Side-chain preferences of a minibinder against ribosomal protein uS19

The surface this binder covers is centered on a short helix of small ribosomal subunit protein uS19 from Rhodopirellula baltica, where exposed phenylalanines sit among lysines and glutamates. It extends to the target's N-terminal loop, a nearby tryptophan and a second helical turn. Every structure and binding outcome described here was computed, and none was measured.

The target sequence: MSRSSKKGPFVDPKVFFKVQKAAETGSKEPIKTWARSCTIVPEFVNVTFMVHNGRQHIKVLVTEDMVGHKLGEFAPTRTFKGHGGKGKR

The starting design, a minibinder of 89 residues: DLEIDEGDDSEEQYEANIEYFLRMLRREEREARDPDFKQLYRDSFNEVAKEYRRAKREGLSFKETLTYLVQEFLYRKRKLAAKKAREAQ

A model of the two together, with the target as the first chain:
């Protein structure tokens, strides 16, 4: 069913509803997730996630600048062989 | 809940999240002050309810159904927010 309904970036519904439920209860507890491919949407701004990087959960506070990126981009895996990890200039 | 197991990926869990989505949209409609957002939540509720009934009747995947519905809702919400921001200039 993926072709006709895939218009935008992937948003994992489990992550989306964990955010909504946390907002309902006023919980500030970080949200654990393995959904590294989930796109960050404006609804996630100011939410803290614990994103798994293959070894451990990395605390990630979402800001407006991160919208449009994937959660996994902010929980890098351990040292990458060869040319370094993402985003260092 | 999302440690290392994919247990939250069951069709039963996705169905429960569709039911939660319906409750969330009804609440958002009641609480919205802006009439356009109120209408967005009402229309989204009706669409989610319709697609949920269809998925049950036709044996469609709740995971795929919910994924589509969340992405459509977020797209429409973002579009309306952008329109409001332009009109406020």
């Amino acid at each position: 069913m993926s072709r006709s309904s895939k218009k935008g970036p992937f948003v994992d519904p489990k992550v989306f509803f964990k955010v909504q439920k946390a907002a309902e209860t006023g919980s500030k507890e970080p949200i654990k997730t393995w959904a590294r491919s989930c796109t960050i949407v404006p609804e996630f701004v100011n939410v803290t996630f614990m994103v798994h990087n293959g070894r451990q959960h990395i605390k990630v506070l979402v800001t407006e600048d991160m919208v449009g990126h994937k959660l996994g981009e902010f929980a890098p895996t351990r040292t990458f062989k060869g040319h370094g990890g993402k985003g260092k200039r | 809940d999302l440690e290392i197991d994919e247990g939250d990926d069951s069709e039963e869990q996705y169905e429960a999240n569709i039911e939660y989505f319906l409750r969330m949209l009804r609440r958002e409609e009641r609480e919205a002050r802006d009439p356009d957002f109120k209408q967005l939540y009402r229309d989204s509720f009706n669409e989610v309810a319709k697609e949920y009934r269809r998925a049950k009747r036709e044996g469609l995947s709740f995971k795929e159904t919910l994924t589509y519905l969340v992405q459509e809702f977020l797209y429409r919400k973002r579009k309306l927010a952008a329109k409001k921001a332009r009109e406020a200039q």

In the starting model, binder helix 1 lay against target F17 and its neighbors, helix 3 covered target F10, P13, F16 and E43, and the binder's N-terminal loop reached target K14 and W34. Each variant was made from the working design, meaning the best one so far, and compared with it. All mutations are in the binder.

F73R, in helix 3, was predicted to destabilize the complex severely. The phenylalanine had rested against target F16, and with arginine the binder could not be placed reliably. A charged group is probably a poor substitute for a ring beside this hydrophobic patch.

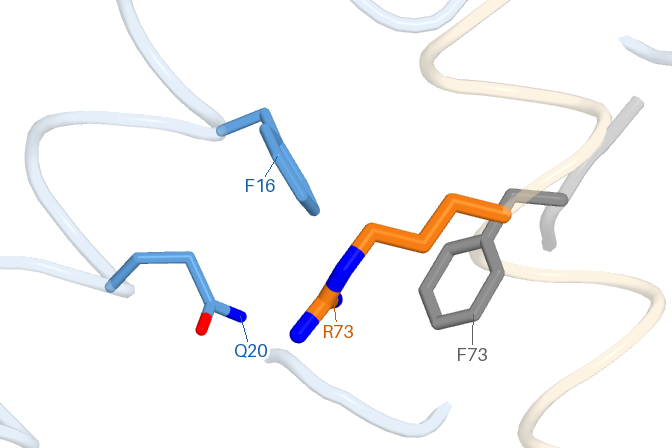
F73R near target F16 and Q20, with the old side chain in gray, the new one in orange and target residues in blue. The close-ups each come from a single predicted structure, whose polar contacts are dashed; some don't hold up in repeat predictions, and the text doesn't count them.

E64D left predicted affinity about where it was. This helix 3 glutamate had touched target M1, while the shorter aspartate found no lasting partner, suggesting that the contact with the tip of the target chain was worth little.

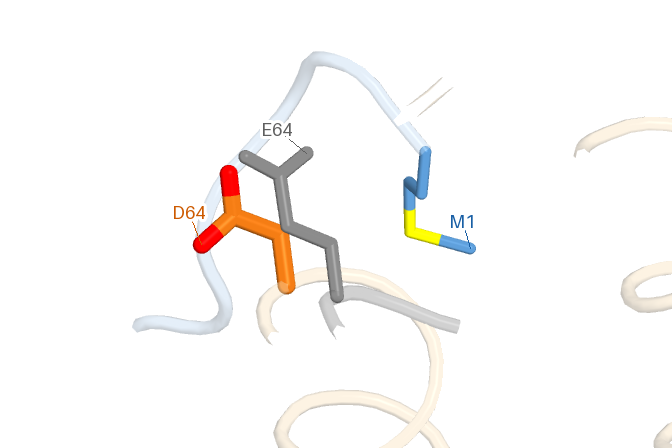
E64D shown with target M1.

E64F was predicted to be tolerated, with no gain. The ring did not hold on to target M1, and the binder shifted. Binder D1 formed a salt bridge and L2 a backbone hydrogen bond with target K21, binder I4 met target K14, and binder Y20 lost its packing against target K21.

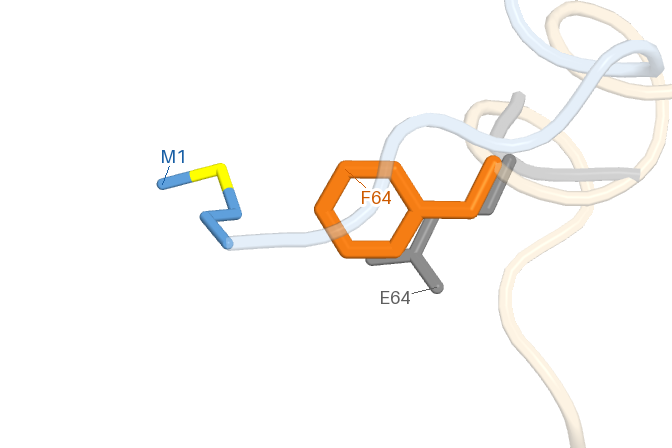
E64F shown with target M1.

With E64M, predicted binding was essentially unchanged. Methionine is flexible and hydrophobic, yet it too made no persistent contact. Position 64 seemed indifferent to these changes in size and charge, and the glutamate stayed.

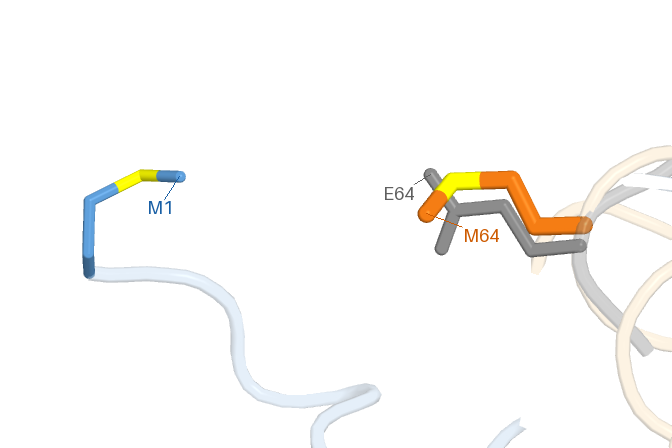
E64M shown with target M1.

F21L, in helix 1, was predicted to weaken binding. Leucine still touched target F17, as the phenylalanine had, but packing was lost between binder F73 and target F16 and between binder R27 and target E24. New contacts from binder D8 to target K14 and binder Q71 to target F10 apparently did not compensate. The broad ring may help seat the helices on the target.

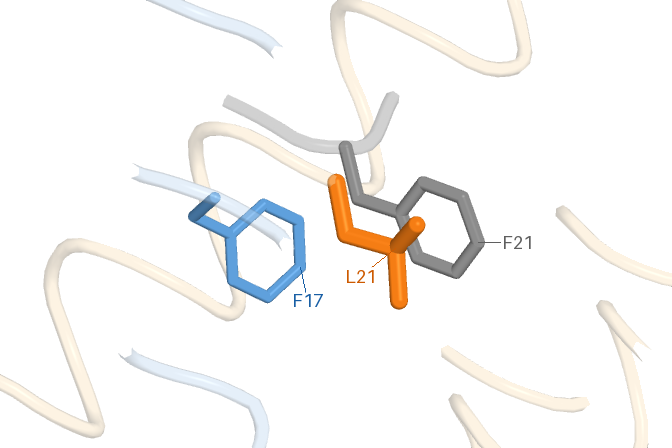
F21L beside target F17.

L2E increased predicted affinity and became part of the working design. In the N-terminal loop, leucine had lain against target W34, whereas glutamate lay against target H52. Binder E6 gained a backbone hydrogen bond to target K14 and a hydrogen bond to the backbone of target W34, and binder Q71 bonded to the backbone of target V11. The benefit may have come from this rearrangement more than from the glutamate's own contact.

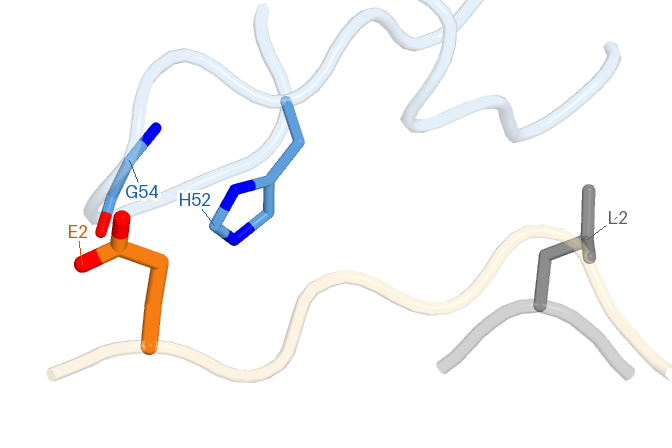
L2E with target H52 and G54, the old binder superimposed on the new pose.

Shortening that residue with E2D made no appreciable difference to predicted binding. Aspartate gave up target H52 and settled on nothing else, so that contact was probably dispensable. The working design kept E2.

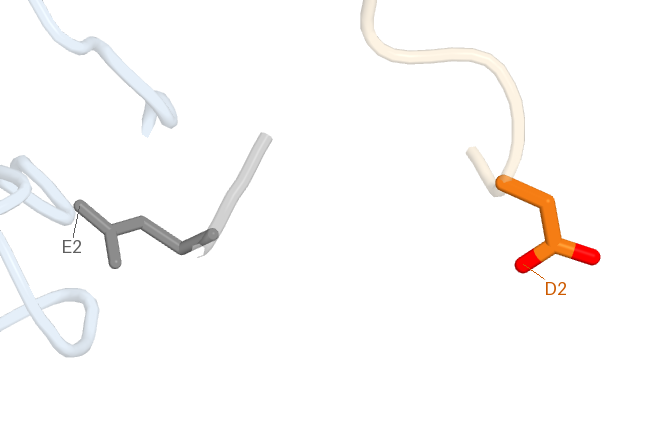
E2D with the old binder superimposed on the new pose and no target residue near enough to draw.

Y68W, in helix 3, was predicted to be neutral. Tyrosine had only grazed target R3 and S4, and tryptophan packed against target S2 and S4, while binder E6 lost its backbone hydrogen bond to target K14. A larger ring may have little to gain from such a polar stretch.

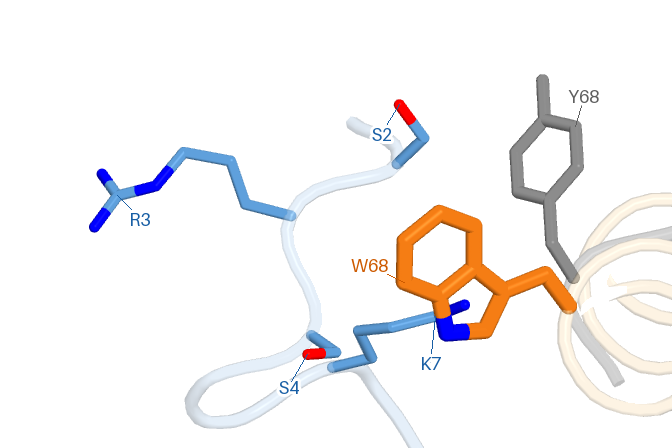
Y68W among target S2, R3, S4 and K7.

Predicted affinity held steady with F21Y. Tyrosine preserved the aromatic contact with target F17, and its hydroxyl was evidently accommodated. Binder V70 picked up target P13, while binder E6 lost its bond to the target W34 backbone and binder Y14 came off target K14. Phenylalanine was retained.

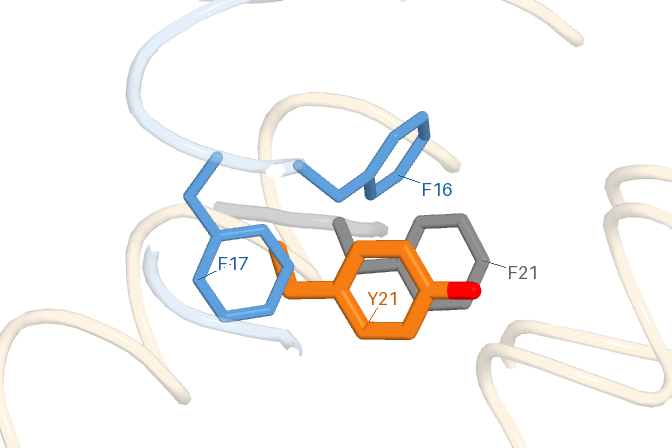
F21Y beside target F16 and F17.

F21Q was predicted to be highly damaging. The contacts alone do not explain this: glutamine still reached target F17, and binder M24, V70 and E72 gained contacts with target F16, P13 and K7, respectively. Read alongside leucine and tyrosine, the result suggests that this site prefers an aromatic ring, with an aliphatic side chain a partial substitute and a polar amide a much poorer one.

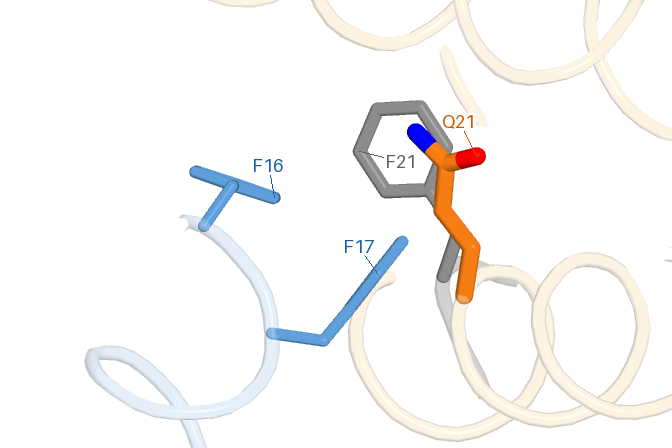
F21Q beside target F16 and F17.

N17L, a turn away in helix 1, was predicted to stabilize the complex and was carried forward with L2E. Both side chains contacted target F17, but leucine offers the ring a nonpolar surface without the cost of stripping water from an amide, which plausibly explains the gain. The loop may have contributed too, since binder I4 now packed against target K14, F17 and K18. Target K14 lost its backbone hydrogen bond from binder E6 and its salt bridge with binder D9.

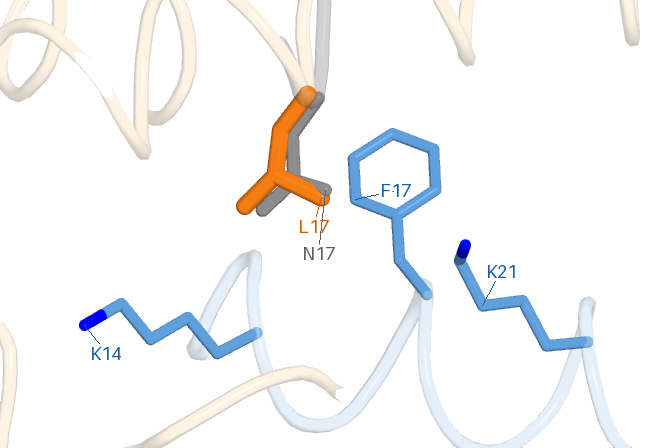
N17L with target K14, F17 and K21.

Predicted affinity decreased sharply with Q71R. This helix 3 glutamine had hydrogen bonded to the backbone of target V11. Arginine bonded to the backbone of target S5 and G8 instead, and binder Y75 lost contact with target K7. A long, positive side chain may fit badly beside a target segment already rich in lysine and arginine.

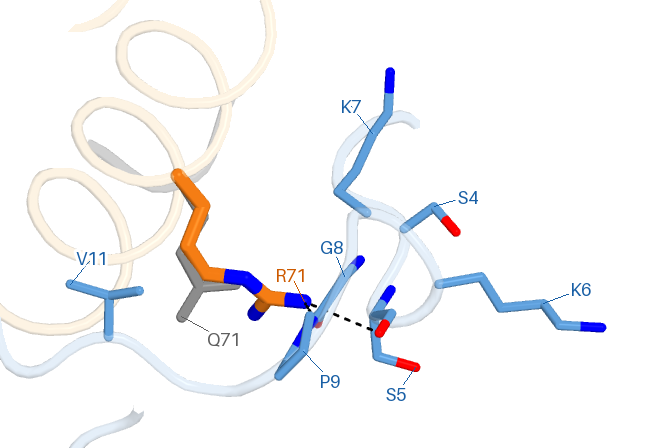
Q71R with target S4 through P9 and V11.

V70L, also in helix 3, was predicted to be tolerated but offered no advantage. Leucine kept valine's contacts with target F16 and F17 and added target P13. In exchange, binder T67 left target P13, binder Y68 left target R3, and binder Q71 lost its bond to target V11. The extra bulk seems to have redistributed contacts, and the result hints that losing the V11 bond was not the whole problem with Q71R.

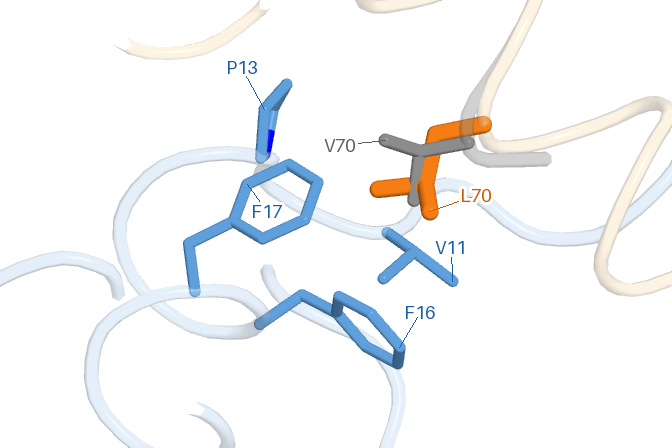
V70L among target V11, P13, F16 and F17.

D8E neither strengthened nor weakened predicted binding. Both versions of this loop residue made a backbone hydrogen bond to target K14, an interaction that need not depend on side-chain length.

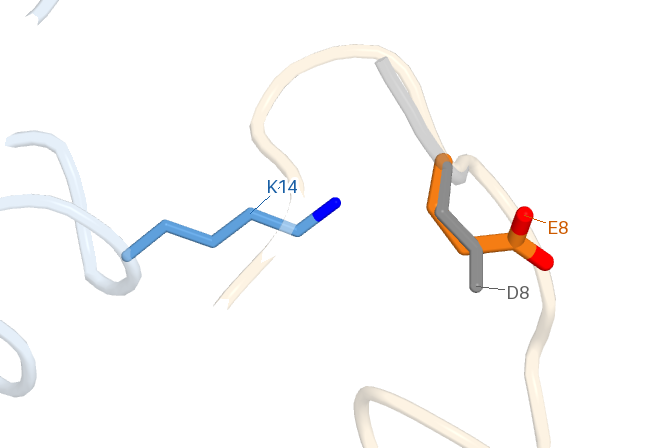
D8E beside target K14.

R78H, farther along helix 3, was predicted to strengthen binding and joined L2E and N17L in the working design. Arginine had only brushed target P42. Histidine nestled against target V41, P42 and E43 and hydrogen bonded to E43, although binder Y68 and Y75 lost their contacts with target R3 and K7. A compact ring that can both pack and hydrogen bond seems to suit this spot better than a long, flexible cation, even next to a glutamate.

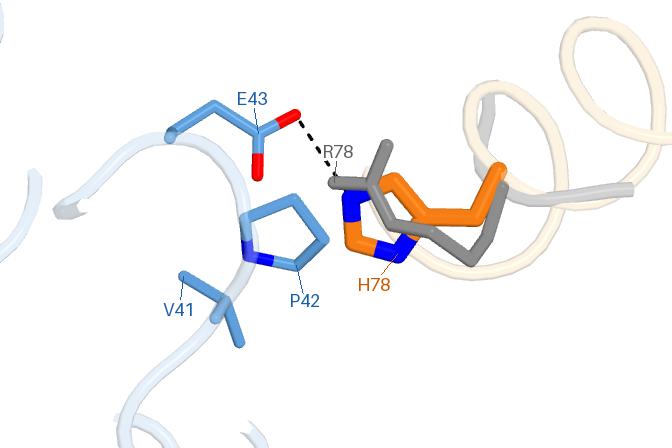
R78H with target V41, P42 and E43.

E51D, in helix 2, had no clear effect on predicted affinity and was not kept. Glutamate had no regular partner on the target, whereas aspartate formed a salt bridge with target R3. Ion pairs at the edge of an interface compete with water, which may be why this one added so little.

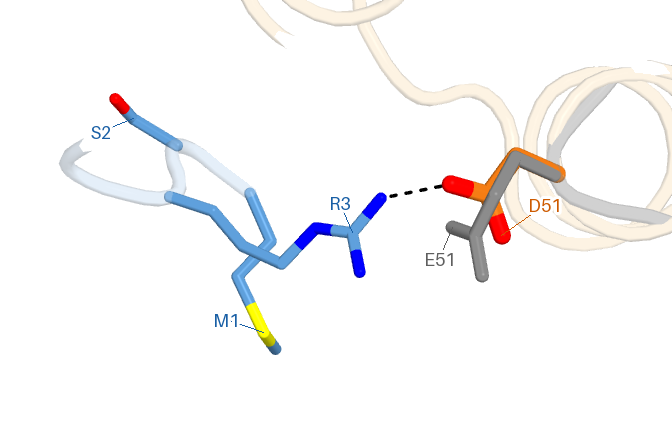
E51D with target M1, S2 and R3.

E2L, restoring the starting residue, was predicted to be neutral, so E2 remained. By this stage position 2 made a backbone hydrogen bond to target K21, and leucine did the same. Binder L17 gained target K14 and binder E51 paired with target R3, but binder R54 approached that same positive charge, and binder I4 and Y20 came off target K21. The earlier advantage of glutamate apparently depended on the surrounding sequence and loop arrangement.

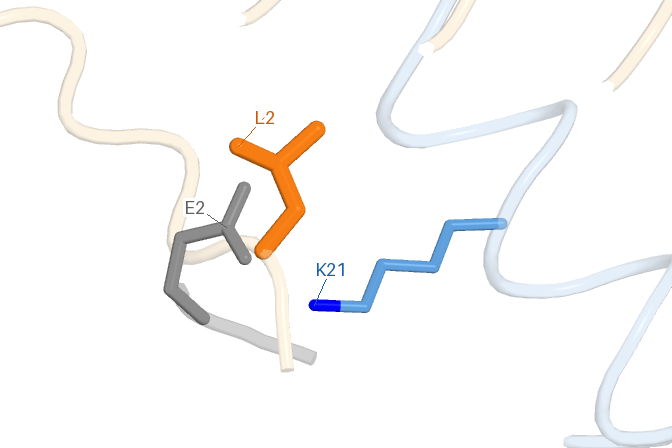
E2L beside target K21.

The best design overall carried L2E+N17L+R78H and was predicted to bind far better than the start. Its sequence: DEEIDEGDDSEEQYEALIEYFLRMLRREEREARDPDFKQLYRDSFNEVAKEYRRAKREGLSFKETLTYLVQEFLYRKHKLAAKKAREAQ

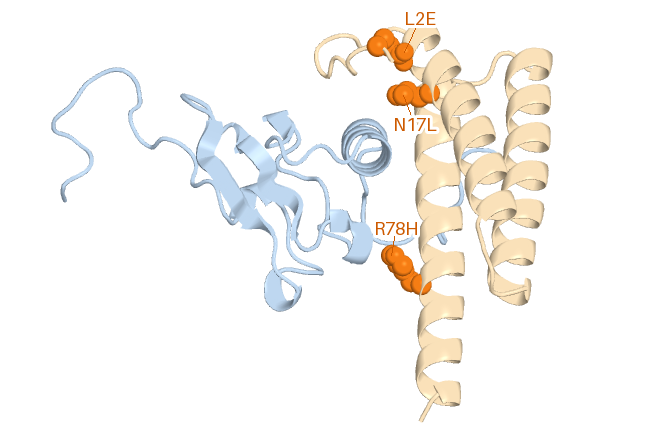
The whole final complex, with the target in pale blue, the binder in pale orange and the side chains changed by L2E+N17L+R78H as orange spheres.

The final interface was modelled with confidence, and the predictions favor a hydrophobic cover over target F16 and F17. On the binder, that means leucine over asparagine at 17, phenylalanine or tyrosine at 21, valine or leucine at 70, and phenylalanine at 73. Binder L66 and L74 completed the patch, and binder Y20 and R27 made polar contacts with target E24, though none of these was varied.

Around that core, the predictions favor glutamine at binder position 71, facing the target V11 backbone, and histidine at 78, against target V41 to E43. The binder's N-terminal loop followed target K14, K18 and K21 through backbone bonds, I4 packing and an E6 salt bridge. Binder positions 8, 51, 64 and 68 accepted the substitutions tried, and the preference at 2 depended on context. The changes to avoid, according to the predictions, are arginine at 71 or 73 and loss of the aromatic ring at 21, especially to a polar side chain such as glutamine.